# Antibody Recognition of a Charged Strand Surface on L-Ectoine Synthase

The target was bacterial L-ectoine synthase, the enzyme that closes the ring of the protective solute ectoine; the chain shown may be only one domain of it. The chosen site was awkward chemically. Arginines and acidic side chains stood close together on neighbouring strands, with only small apolar patches between them. A binder there had to pair charges correctly, avoid placing like beside like, and still bury some greasy surface.

Target sequence: MIVREVSEVEGTRSDASGDGWRSRRLLTRADGMGFTITDTTLRPGMEADLWYRNHLEACYCLEGEMQVEDLETGQVHRVGPGTLYALDRHDRHRVRVLAPTRLICVFAPALGGDETHDEHGGYPRAGP

Starting antibody Fv, heavy chain then light chain: VH: EVQLQQSGAELVRPGALVKLSCKASGFDNNNYPLHWVKQRPEQGLELIGWIVPGFDFRIYDPKFQDKASITADTSSNTAYLQLSSLTSEDTAVYYCARLRTLSSSYWGQGTTLTVSS VL: DIKMTQSPSSMSASLGESVTITCKASRDINDSLSWYQQKPWKSPKTLIYYADKLADGVPSRFSGSGSGQDYSLTISSLESDDTATYYCLQRFRFIYTFGSGTKLELK

Predicted structure:
């Protein structure tokens, strides 16, 4: 049984940040669950093109407001509290953050914990 | 298939106001960005701005922020471009389009606006 | 604001030749670039999207290339129907800008 508070992750390698985003990785590959759960915060005005080629991702919005544009179809989805979106086909997408936003994100397979986005807006393949 | 059908040509006087329309068919317009593009001879193509009708979300190029007003009627799948305080510089063909990154874009047929005394 | 520098502004070429049109972005646009063909009195038509992907129904003699800031459209085996103006468009994030256009005429 694993019990972990977010304060245990803060300031560690599992507390990663980029321009307009912070991801606190609450479960990582070392935990052996097969997936990662993050507590992710996004700042208003953040916009990014993302493509998770090496992972499936699902995100559940706890607070805030953002838009997710499917770059293949051009469809735009409004994401607010109680909304989940899942990139079940490794969908290329664009996010626009309109208010301070907090997400719980799930990645499968799991992350190592310290990843930042690569040049394509995704995370690297997990190493051996 | 997605089609963007624009309103007919307009001949208007300087200082007037005009409202151009773009009706989408084939797909629901409300969840997709719709772009307005101006084309004058020798000036090429210029983005005016775009709207996501279902969210009432709009962005304008700063050059057009005091000239253009983009709106939509979600029940009729129709977007509008309103141009105010018309001058000869507004004489152009105006396109509605869905500009897309990973696939072909869709374009309306264009509306010719002539501003003449 | 991302500036697109398209060159040349115009060109003439003979049937059967190959020509290349270039667009340079003022910053890396991550392949978010499309090429359009516009014939007189017609709306633009997509030729290439995402730098090098051929749009449906477009002949394979059109090809796109490039990455980062530097992109090209090549038209091989020119036909008289290729007389048109060609535009690039960057759609990187919120900022969308067209190139100034290249007018192609066949001799």
């Amino acid at each position: 049984m694993i019990v972990r508070e977010v304060s245990e992750v803060e300031g560690t390698r599992s507390d990663a940040s980029g321009d307009g985003w912070r991801s606190r990785r609450l479960l990582t590959r070392a935990d052996g669950m097969g997936f990662t759960i993050t507590d992710t915060t996004l700042r208003p005005g953040m916009e990014a093109d993302l493509w998770y080629r090496n992972h499936l991702e699902a995100c559940y919005c706890l607070e805030g407001e953002m838009q997710v544009e499917d770059l293949e179809t051009g469809q735009v989805h409004r994401v607010g509290p109680g909304t989940l979106y899942a990139l079940d086909r490794h969908d290329r997408h664009r996010v626009r953050v309109l208010a301070p936003t907090r997400l719980i994100c799930v990645f499968a397979p799991a992350l190592g914990g310290d990843e930042t986005h690569d040049e394509h807006g995704g995370y690297p393949r997990a190493g051996p | 298939e997605v089609q963007l059908q624009q309103s007919g040509a307009e001949l208007v006087r300087p200082g007037a106001l005009v409202k151009l329309s773009c009706k989408a068919s084939g797909f629901d317009n409300n969840n997709y960005p719709l772009h307005w593009v101006k084309q004058r001879p020798e000036q090429g193509l210029e983005l005016i701005g775009w709207i996501v009708p279902g969210f009432d979300f709009r962005i304008y190029d700063p050059k057009f922020q005091d000239k253009a007003s983009i709106t939509a009627d979600t029940s009729s799948n129709t977007a509008y471009l309103q141009l105010s305080s018309l001058t000869s510089e507004d004489t152009a063909v105006y396109y509605c389009a869905r500009l897309r990154t990973l696939s072909s874009s869709y374009w309306g047929q264009g509306t010719t606006l002539t501003v003449s005394s | 604001d991302i500036k697109m520098t398209q060159s040349p502004s115009s060109m003439s070429a003979s049937l059967g030749e190959s020509v290349t049109i270039t667009c340079k972005a003022s910053r890396d646009i991550n392949d978010s670039l499309s090429w359009y063909q516009q014939k007189p009195w017609k709306s633009p038509k997509t030729l290439i999207y995402y730098a090098d992907k051929l749009a449906d129904g477009v002949p394979s003699r059109f090809s796109g290339s490039g990455s980062g800031q530097d992109y090209s459209l090549t038209i091989s085996s020119l036909e008289s129907d290729d007389t048109a103006t060609y535009y690039c468009l960057q759609r990187f994030r919120f900022i969308y800008t067209f190139g100034s256009g290249t007018k192609l005429e066949l001799k």

Residues are numbered sequentially along each chain, not by an antibody scheme. All structures, and every statement below about better or worse binding, were computed by a structure prediction model; nothing was measured at the bench.

On the target, the arginines were Arg78, Arg92, Arg94 and Arg96, the nearby acids included Glu47, Asp49, Glu69 and Glu72, and the apolar contacts were chiefly Leu71 and Val76. In the starting design the heavy chain covered Leu71 to Arg78, while the third light-chain loop lay along Glu47, Glu69, Arg94 and Arg96. Each mutant was compared with the current lead, meaning the best design up to that point.

## 1. Heavy-chain position 100

The substitution was isoleucine in place of heavy-chain Arg100, in the third heavy-chain loop. The arginine only grazed the target's Glu72 and Thr73. The substitution was a predicted gain for binding, and the mutant became the current lead. Ile100 packed against target Thr73 and Gly74, and light-chain Tyr96 gained a hydrogen bond to target Arg96. An uncharged, apolar side chain probably suited this spot better than a weakly engaged arginine.

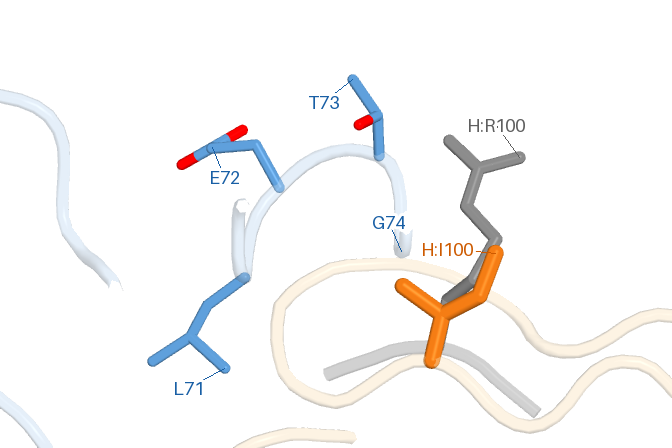
Heavy-chain isoleucine in place of Arg100, with the old side chain gray, the new one orange and target residues Leu71, Glu72, Thr73 and Gly74 blue. The close-ups each come from a single predicted structure, whose polar contacts are dashed; a bond that most other predictions lack is treated as absent in the text.

## 2. Heavy-chain positions 33 and 55

This mutant carried glutamine in place of heavy-chain Pro33 and leucine in place of heavy-chain Phe55. Pro33 packed on target Val76; Phe55 covered Val76, His77 and Arg78, and its backbone hydrogen-bonded to Arg78. The modelled interaction with the target suffered, so the current lead stayed. Gln33 did gain hydrogen bonds to target Glu69 and, backbone to backbone, Gly74, but Leu55 kept only Val76 and Arg78. The whole pose also shifted, so the contacts gave no clear reason for the loss.

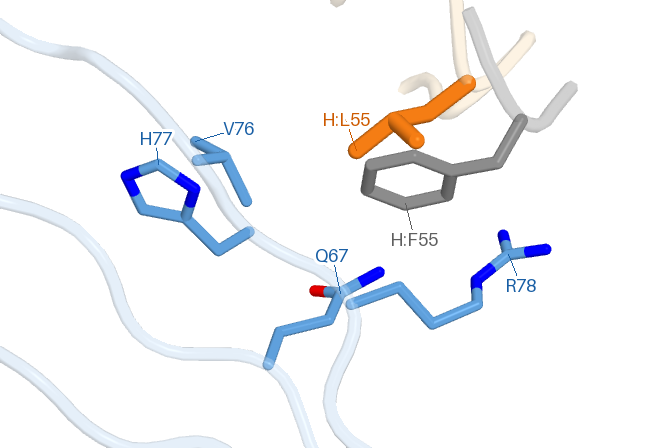
Heavy-chain leucine in place of Phe55, with target residues Gln67, Val76, His77 and Arg78.

## 3. Light-chain positions 91 and 94

The substitutions were leucine in place of light-chain Arg91 and aspartate in place of light-chain Phe94. Arg91 formed a salt bridge with target Glu69 but sat close to target Arg94 and Arg96. Phe94 packed on Arg96 and held Glu47 through a backbone hydrogen bond. In predicted binding, the advantage over the current lead went to the mutant, which was carried forward. Leu91 kept its backbone hydrogen bond to Arg94, and Asp94 formed a salt bridge with Arg96, though it lay near Glu47. Removing a positive charge beside the arginines and adding a negative one was the likely reason for the gain; the two effects were not separated.

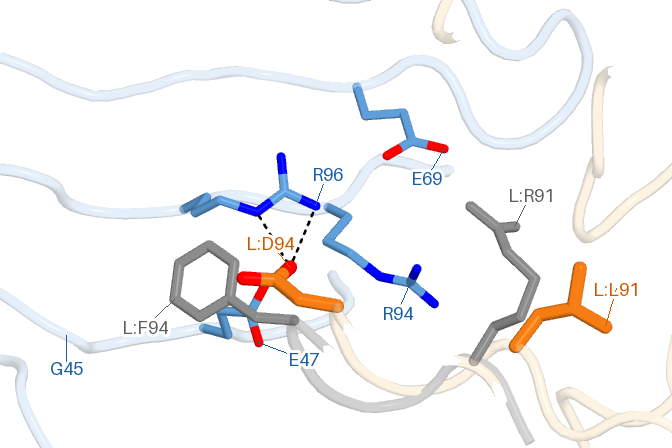
Light-chain aspartate in place of Phe94 and leucine in place of Arg91, with target residues Gly45, Glu47, Glu69, Arg94 and Arg96.

## 4. Heavy-chain positions 32, 33 and 55 with light-chain position 92

Four substitutions came together: phenylalanine in place of heavy-chain Tyr32, glutamine in place of heavy-chain Pro33, leucine in place of heavy-chain Phe55, and tyrosine in place of light-chain Phe92. Tyr32 packed on target Thr73, Gly74 and Gln75, Pro33 on Val76, and Phe55 on Val76, His77 and Arg78; Phe92 made a backbone hydrogen bond to Arg94. With these changes the binder was expected to bind the target better, and the mutant became the current lead. Gln33 hydrogen-bonded to target Glu69 and, through its backbone, to Gly74, while still packing on Val76. The side chain of heavy-chain Arg98 also reached the backbone of Thr73. The added polar contacts may have helped, but no single substitution could be credited. Two of them had appeared in the weaker mutant of section 2, so their value seemed to depend on their surroundings.

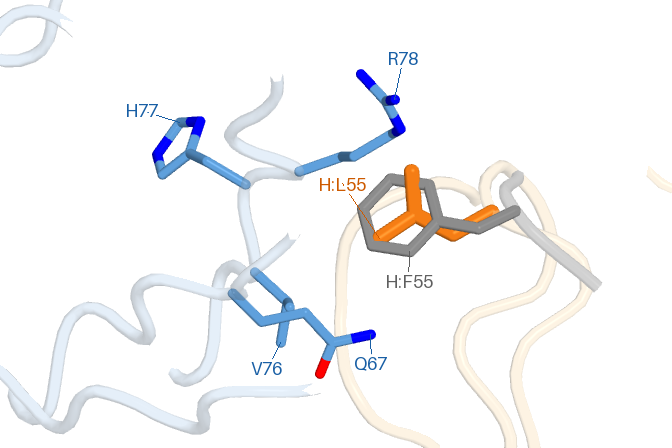
Heavy-chain leucine in place of Phe55, with target residues Gln67, Val76, His77 and Arg78.

## 5. Heavy-chain positions 32 and 57 with light-chain positions 91 and 96

This mutant had leucine in place of heavy-chain Phe32, histidine in place of heavy-chain Phe57, isoleucine in place of light-chain Leu91, and serine in place of light-chain Tyr96. Phe32 packed on target Thr73 and Gln75, and Phe57 on Gln67 and Arg96; Leu91 and Tyr96 each hydrogen-bonded to Arg94, the former through its backbone. Computed binding suffered badly, and the current lead was kept. The model could not place this mutant reliably, so there were no new contacts to interpret. Losing the aromatic rings at heavy-chain 32 and light-chain 96 may have contributed.

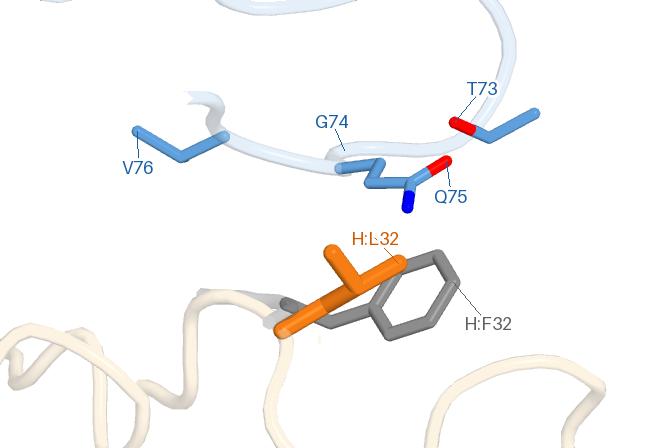
Heavy-chain leucine in place of Phe32, laid onto the earlier design's pose, with target residues Thr73, Gly74, Gln75 and Val76.

## 6. Heavy-chain positions 33 and 101

The substitutions were proline in place of heavy-chain Gln33 and arginine in place of heavy-chain Thr101. Gln33 bonded to target Glu69 and Gly74 and packed on Val76; Thr101 packed on Leu71. Together they were a predicted loss for binding, and the current lead stood. Pro33 retained only Val76. Arg101 gained a salt bridge with target Asp49 but came close to target Arg94. Lost hydrogen bonds at position 33 and repulsion between like charges probably outweighed the new ion pair.

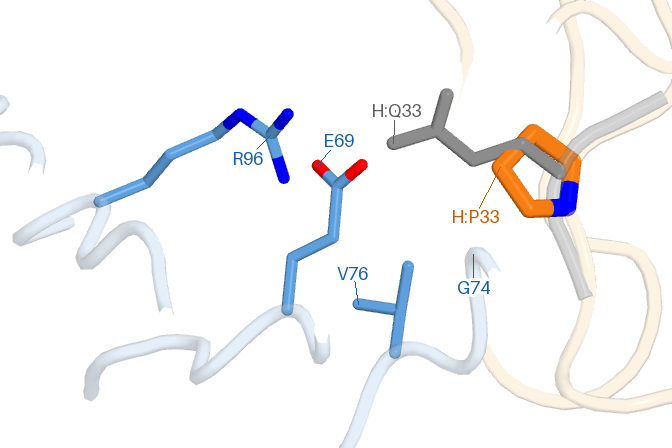
Heavy-chain proline in place of Gln33, with target residues Glu69, Gly74, Val76 and Arg96.

## 7. Heavy-chain positions 55, 57 and 100 with light-chain position 92

Here phenylalanine stood in place of heavy-chain Leu55, tryptophan in place of heavy-chain Phe57, threonine in place of heavy-chain Ile100, and methionine in place of light-chain Tyr92. Leu55 packed on target Val76 and Arg78, Phe57 on Gln67 and Arg96, and Ile100 on Glu72 and Thr73; Tyr92 gave a backbone hydrogen bond to Arg94. The predicted interaction with the target suffered heavily, and the current lead was unchanged. No trustworthy pose emerged, so the cause stayed open; extra bulk at positions 55 and 57 was one possibility.

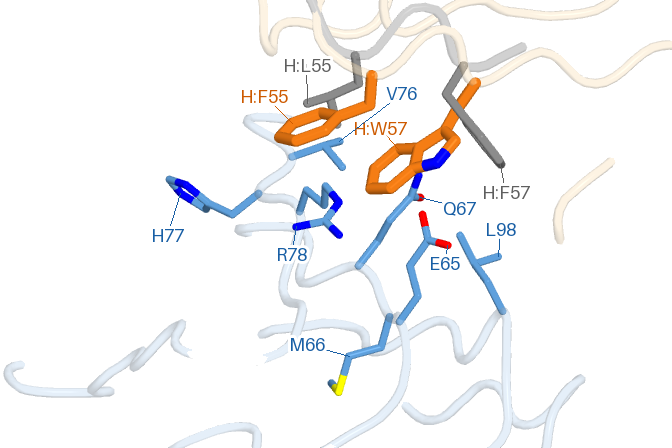
Heavy-chain tryptophan in place of Phe57 and phenylalanine in place of Leu55, laid onto the earlier design's pose, with target residues Glu65, Met66, Gln67, Val76, His77, Arg78 and Leu98.

## 8. Heavy-chain position 30

The substitution was serine in place of heavy-chain Asn30, in the first heavy-chain loop. Asn30 had no steady contact with the target. Predicted binding was a tie between mutant and current lead, and the lead was retained. Ser30 made no steady contact either, which would fit the absence of an effect.

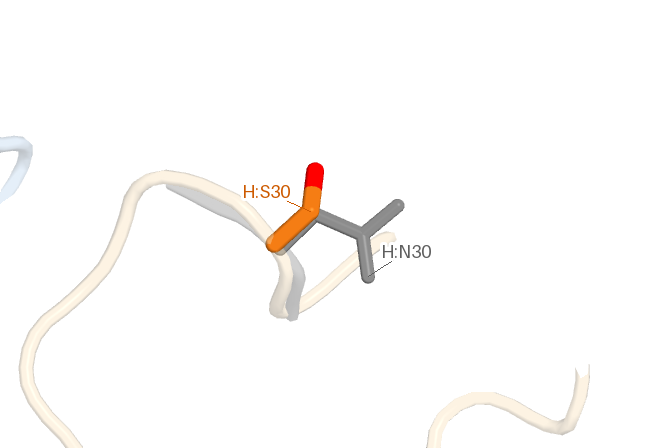
Heavy-chain serine in place of Asn30, with no target residue close enough to be drawn.

## 9. Heavy-chain positions 102 and 103 with light-chain positions 32 and 96

This mutant combined valine in place of heavy-chain Leu102, threonine in place of heavy-chain Ser103, glutamate in place of light-chain Ser32, and glutamate in place of light-chain Tyr96. Leu102 packed on target Leu71, Glu72 and Arg92 and shared a backbone-to-backbone hydrogen bond with Leu71. Ser103 touched Glu72 lightly, Ser32 lay at the edge of Asp49 and Arg94, and Tyr96 hydrogen-bonded to Arg94. The altered binder was expected to bind the target far worse, so the current lead remained. Its pose was unreliable, leaving the contacts silent; a new negative charge near Asp49 may have been unfavorable.

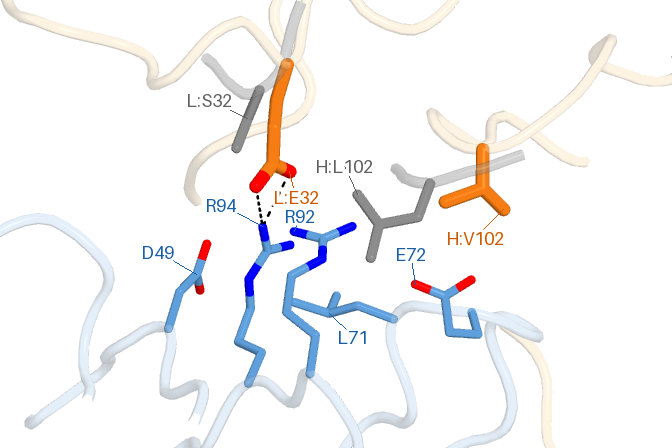
Heavy-chain valine in place of Leu102 and light-chain glutamate in place of Ser32, with target residues Asp49, Leu71, Glu72, Arg92 and Arg94.

## 10. Heavy-chain positions 32 and 33

The pair was tyrosine in place of heavy-chain Phe32 and alanine in place of heavy-chain Gln33. Phe32 packed on target Thr73 and Gln75; Gln33 bonded to Glu69 and Gly74 and packed on Val76. Computed binding suffered greatly, and the current lead was kept. Tyr32 packed on Gly74 and Gln75, but Ala33 merely brushed Gly74. Heavy-chain Ile100 moved off Glu72 and Thr73 onto Leu71 and Gly74. Alanine is too short and apolar to replace glutamine's hydrogen bond to Glu69, a likely part of the loss.

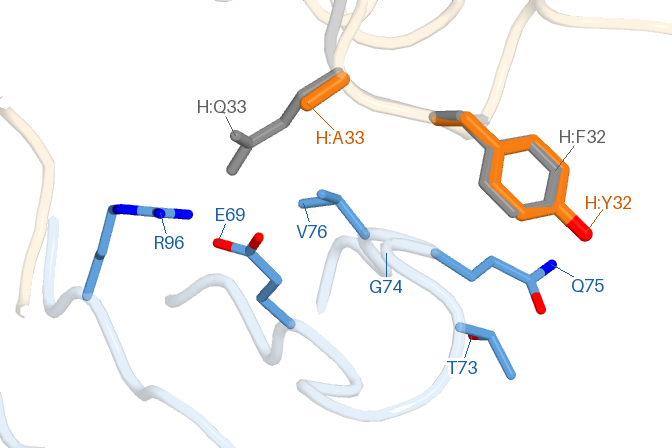
Heavy-chain tyrosine in place of Phe32 and alanine in place of Gln33, with target residues Glu69, Thr73, Gly74, Gln75, Val76 and Arg96.

## 11. Heavy-chain position 102 with light-chain position 92

The substitutions were tyrosine in place of heavy-chain Leu102 and asparagine in place of light-chain Tyr92. Leu102 covered target Leu71, Glu72 and Arg92, with a backbone hydrogen bond to Leu71; Tyr92 made a backbone hydrogen bond to Arg94. The combination was a predicted loss for binding, and the current lead stayed. Both new residues kept those contacts. Nearby, however, light-chain Arg93 no longer packed on target Glu47, and light-chain Tyr96 lost its hydrogen bond to Arg94. These indirect losses may have mattered.

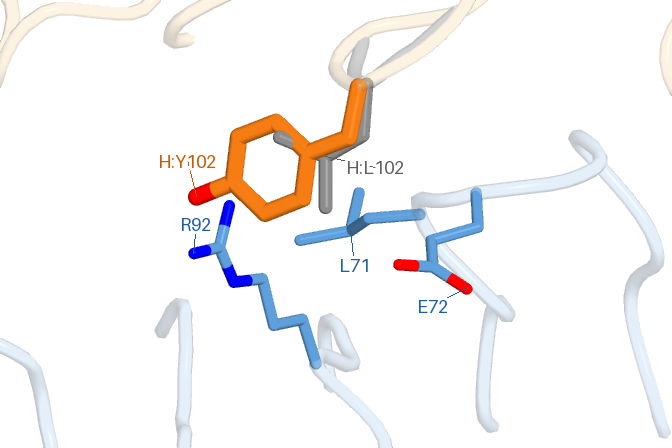
Heavy-chain tyrosine in place of Leu102, with target residues Leu71, Glu72 and Arg92.

## 12. Heavy-chain position 101 with light-chain position 95

This mutant had valine in place of heavy-chain Thr101 and proline in place of light-chain Ile95. Thr101 packed on target Leu71; Ile95 had no steady target contact. The modelled interaction with the target benefited, and the mutant became the current lead. Val101 still packed on Leu71, Pro95 still touched nothing steadily, and light-chain Tyr96 gained a hydrogen bond to Arg96. Valine is less polar than threonine at similar size, which probably suited Leu71, but the contribution of proline was not isolated.

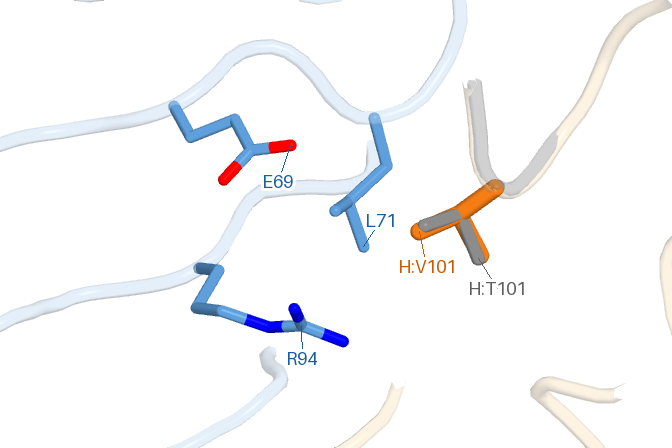
Heavy-chain valine in place of Thr101, with target residues Glu69, Leu71 and Arg94.

## 13. Heavy-chain positions 33, 52 and 98 with light-chain position 94

Four substitutions were combined: isoleucine in place of heavy-chain Gln33, isoleucine in place of heavy-chain Val52, methionine in place of heavy-chain Arg98, and glutamate in place of light-chain Asp94. Gln33 bonded to target Glu69 and Gly74, Val52 packed on Val76, the Arg98 side chain held the backbone of Thr73, and Asp94 paired with Arg96. In predicted binding, the advantage went to the current lead, which was kept. Ile33 and Ile52 packed on Val76, but Met98 and Glu94 made no steady contact, and heavy-chain Phe32 lost its packing. The loss of several polar and charged contacts at once was the probable reason.

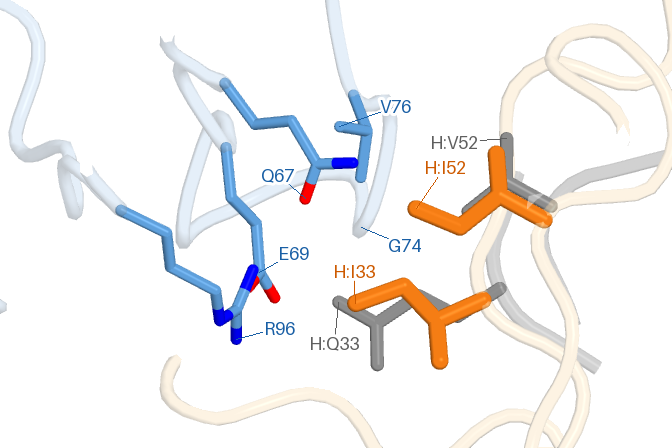
Heavy-chain isoleucine in place of Gln33 and isoleucine in place of Val52, with target residues Gln67, Glu69, Gly74, Val76 and Arg96.

## 14. Heavy-chain position 103 with light-chain position 53

The substitutions were asparagine in place of heavy-chain Ser103 and asparagine in place of light-chain Lys53. Ser103 touched target Glu72 only lightly, and Lys53 had no steady contact. So altered, the binder was expected to bind the target no differently, and the current lead was retained. The Asn103 side chain hydrogen-bonded to the backbone of Glu72, while Asn53 stayed clear of the target. Small packing losses at heavy-chain Phe32 and Phe57 may have offset the new bond.

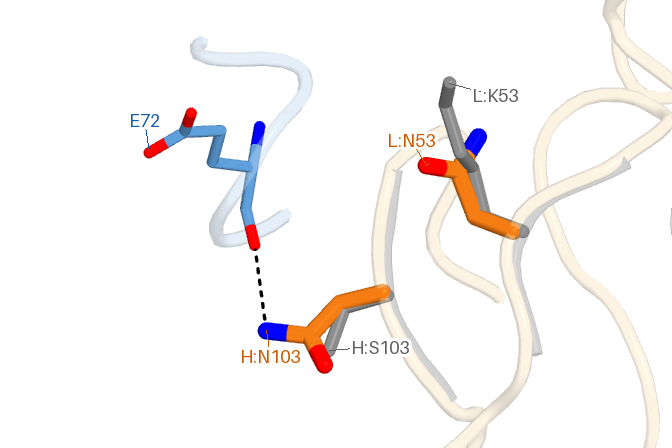
Heavy-chain asparagine in place of Ser103 and light-chain asparagine in place of Lys53, with target residue Glu72.

## 15. Heavy-chain position 103 alone

Asparagine in place of heavy-chain Ser103 was then the only substitution, again replacing a light touch on target Glu72. Predicted binding was essentially unaffected, and the current lead stayed. Asn103 again hydrogen-bonded to the backbone of Glu72, but heavy-chain Arg98 lost its hydrogen bond to the backbone of Thr73. One polar contact may simply have been exchanged for another.

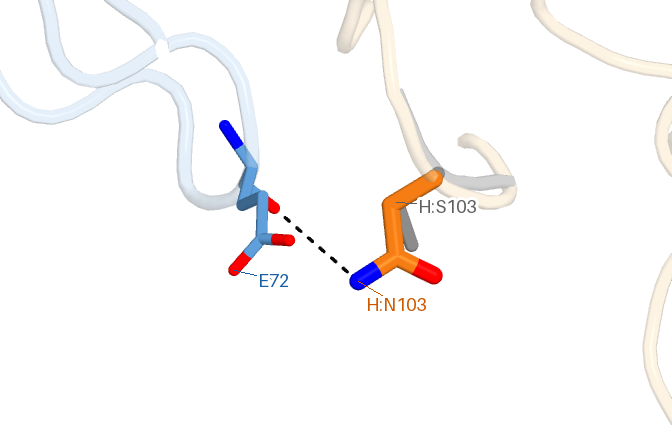
Heavy-chain asparagine in place of Ser103, with target residue Glu72.

## 16. Heavy-chain positions 34 and 52 with light-chain positions 30 and 31

This mutant carried isoleucine in place of heavy-chain Leu34, isoleucine in place of heavy-chain Val52, serine in place of light-chain Asn30, and glycine in place of light-chain Asp31. Val52 packed on target Val76, and Asn30 came just within reach of Asp49 and Glu119; the other two had no steady contact. The set was predicted to be binding-neutral, and the current lead was kept. Ile52 still packed on Val76, and the other three new residues made no steady contact. Most of these positions contributed little to begin with, which probably explains the result.

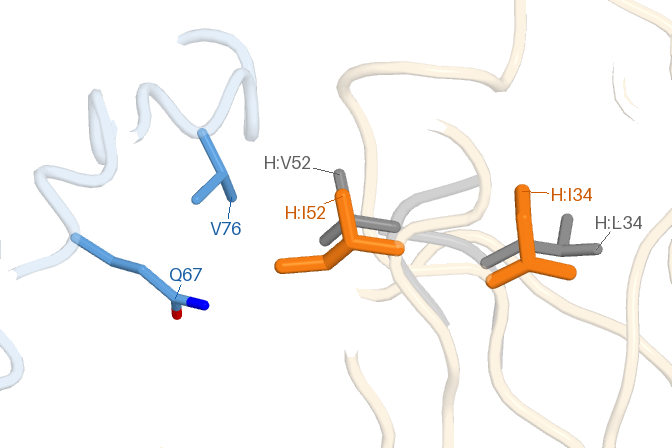
Heavy-chain isoleucine in place of Val52 and isoleucine in place of Leu34, with target residues Gln67 and Val76.

## 17. Heavy-chain positions 33 and 101 with light-chain positions 91 and 94

The substitutions were alanine in place of heavy-chain Gln33, threonine in place of heavy-chain Val101, tyrosine in place of light-chain Leu91, and tyrosine in place of light-chain Asp94. Gln33 bonded to target Glu69 and Gly74, Val101 packed on Leu71, Leu91 made a backbone hydrogen bond to Arg94, and Asp94 paired with Arg96. The predicted interaction with the target suffered heavily, and the current lead stood. The model gave no dependable pose; losing the negative charge opposite Arg96 was one plausible contributor.

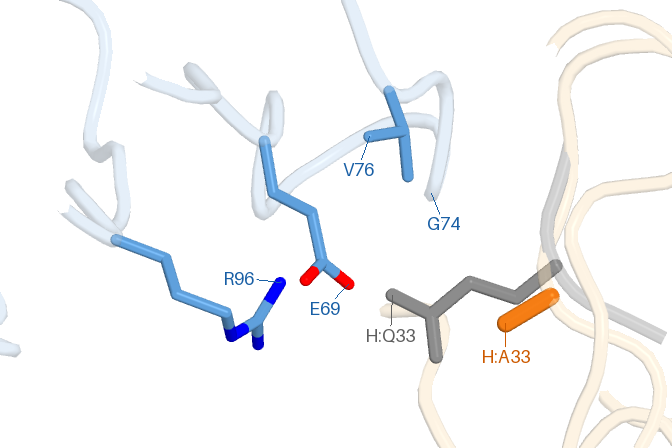
Heavy-chain alanine in place of Gln33, with target residues Glu69, Gly74, Val76 and Arg96.

## The best design and what the site favored

The mutant from section 12 was the overall best, and it was predicted to bind far better than the starting design. It differed from the start by heavy-chain Phe32, Gln33, Leu55, Ile100 and Val101 and light-chain Leu91, Tyr92, Asp94 and Pro95.

Final design, heavy chain then light chain: VH: EVQLQQSGAELVRPGALVKLSCKASGFDNNNFQLHWVKQRPEQGLELIGWIVPGLDFRIYDPKFQDKASITADTSSNTAYLQLSSLTSEDTAVYYCARLIVLSSSYWGQGTTLTVSS VL: DIKMTQSPSSMSASLGESVTITCKASRDINDSLSWYQQKPWKSPKTLIYYADKLADGVPSRFSGSGSGQDYSLTISSLESDDTATYYCLQLYRDPYTFGSGTKLELK

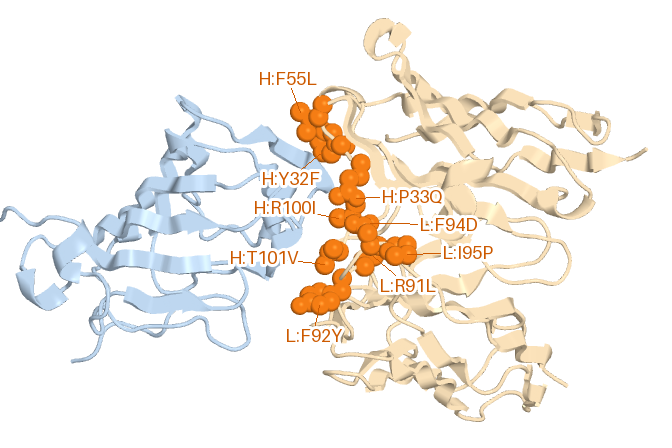
The whole final complex, with the target pale blue, the binder pale orange and the side chains that differ from the start shown as orange spheres.

For this target, the predictions favored a heavy chain that was mostly apolar but carried a few well-placed polar groups. Position 100 wanted an uncharged, apolar side chain beside target Thr73, the clearest lesson because isoleucine was tested there alone. Valine at 101 and leucine at 102 suited Leu71, and a small aliphatic residue at 52 suited Val76. An aromatic residue at 32 and leucine at 55 belonged to the best design, though neither was tested singly. Glutamine at 33, reaching Glu69, looked valuable: every later mutant that replaced it fared worse, always alongside other changes.

On the light chain, the predictions favored an uncharged residue at 91 and aspartate at 94, opposite target Arg96. Glutamate at 94 did not keep that contact in the one mutant that carried it. Light-chain Arg93, never altered, paired with Glu47 and Asp49 in the final model, and Tyr96 hydrogen-bonded to Arg94 and Arg96.

The predictions advised against new positive charge near target Arg94 and Arg96, and against giving up the polar contacts to Glu69 and Arg96. Heavy-chain positions 30 and 103 tolerated the single changes tried, so they offered little leverage.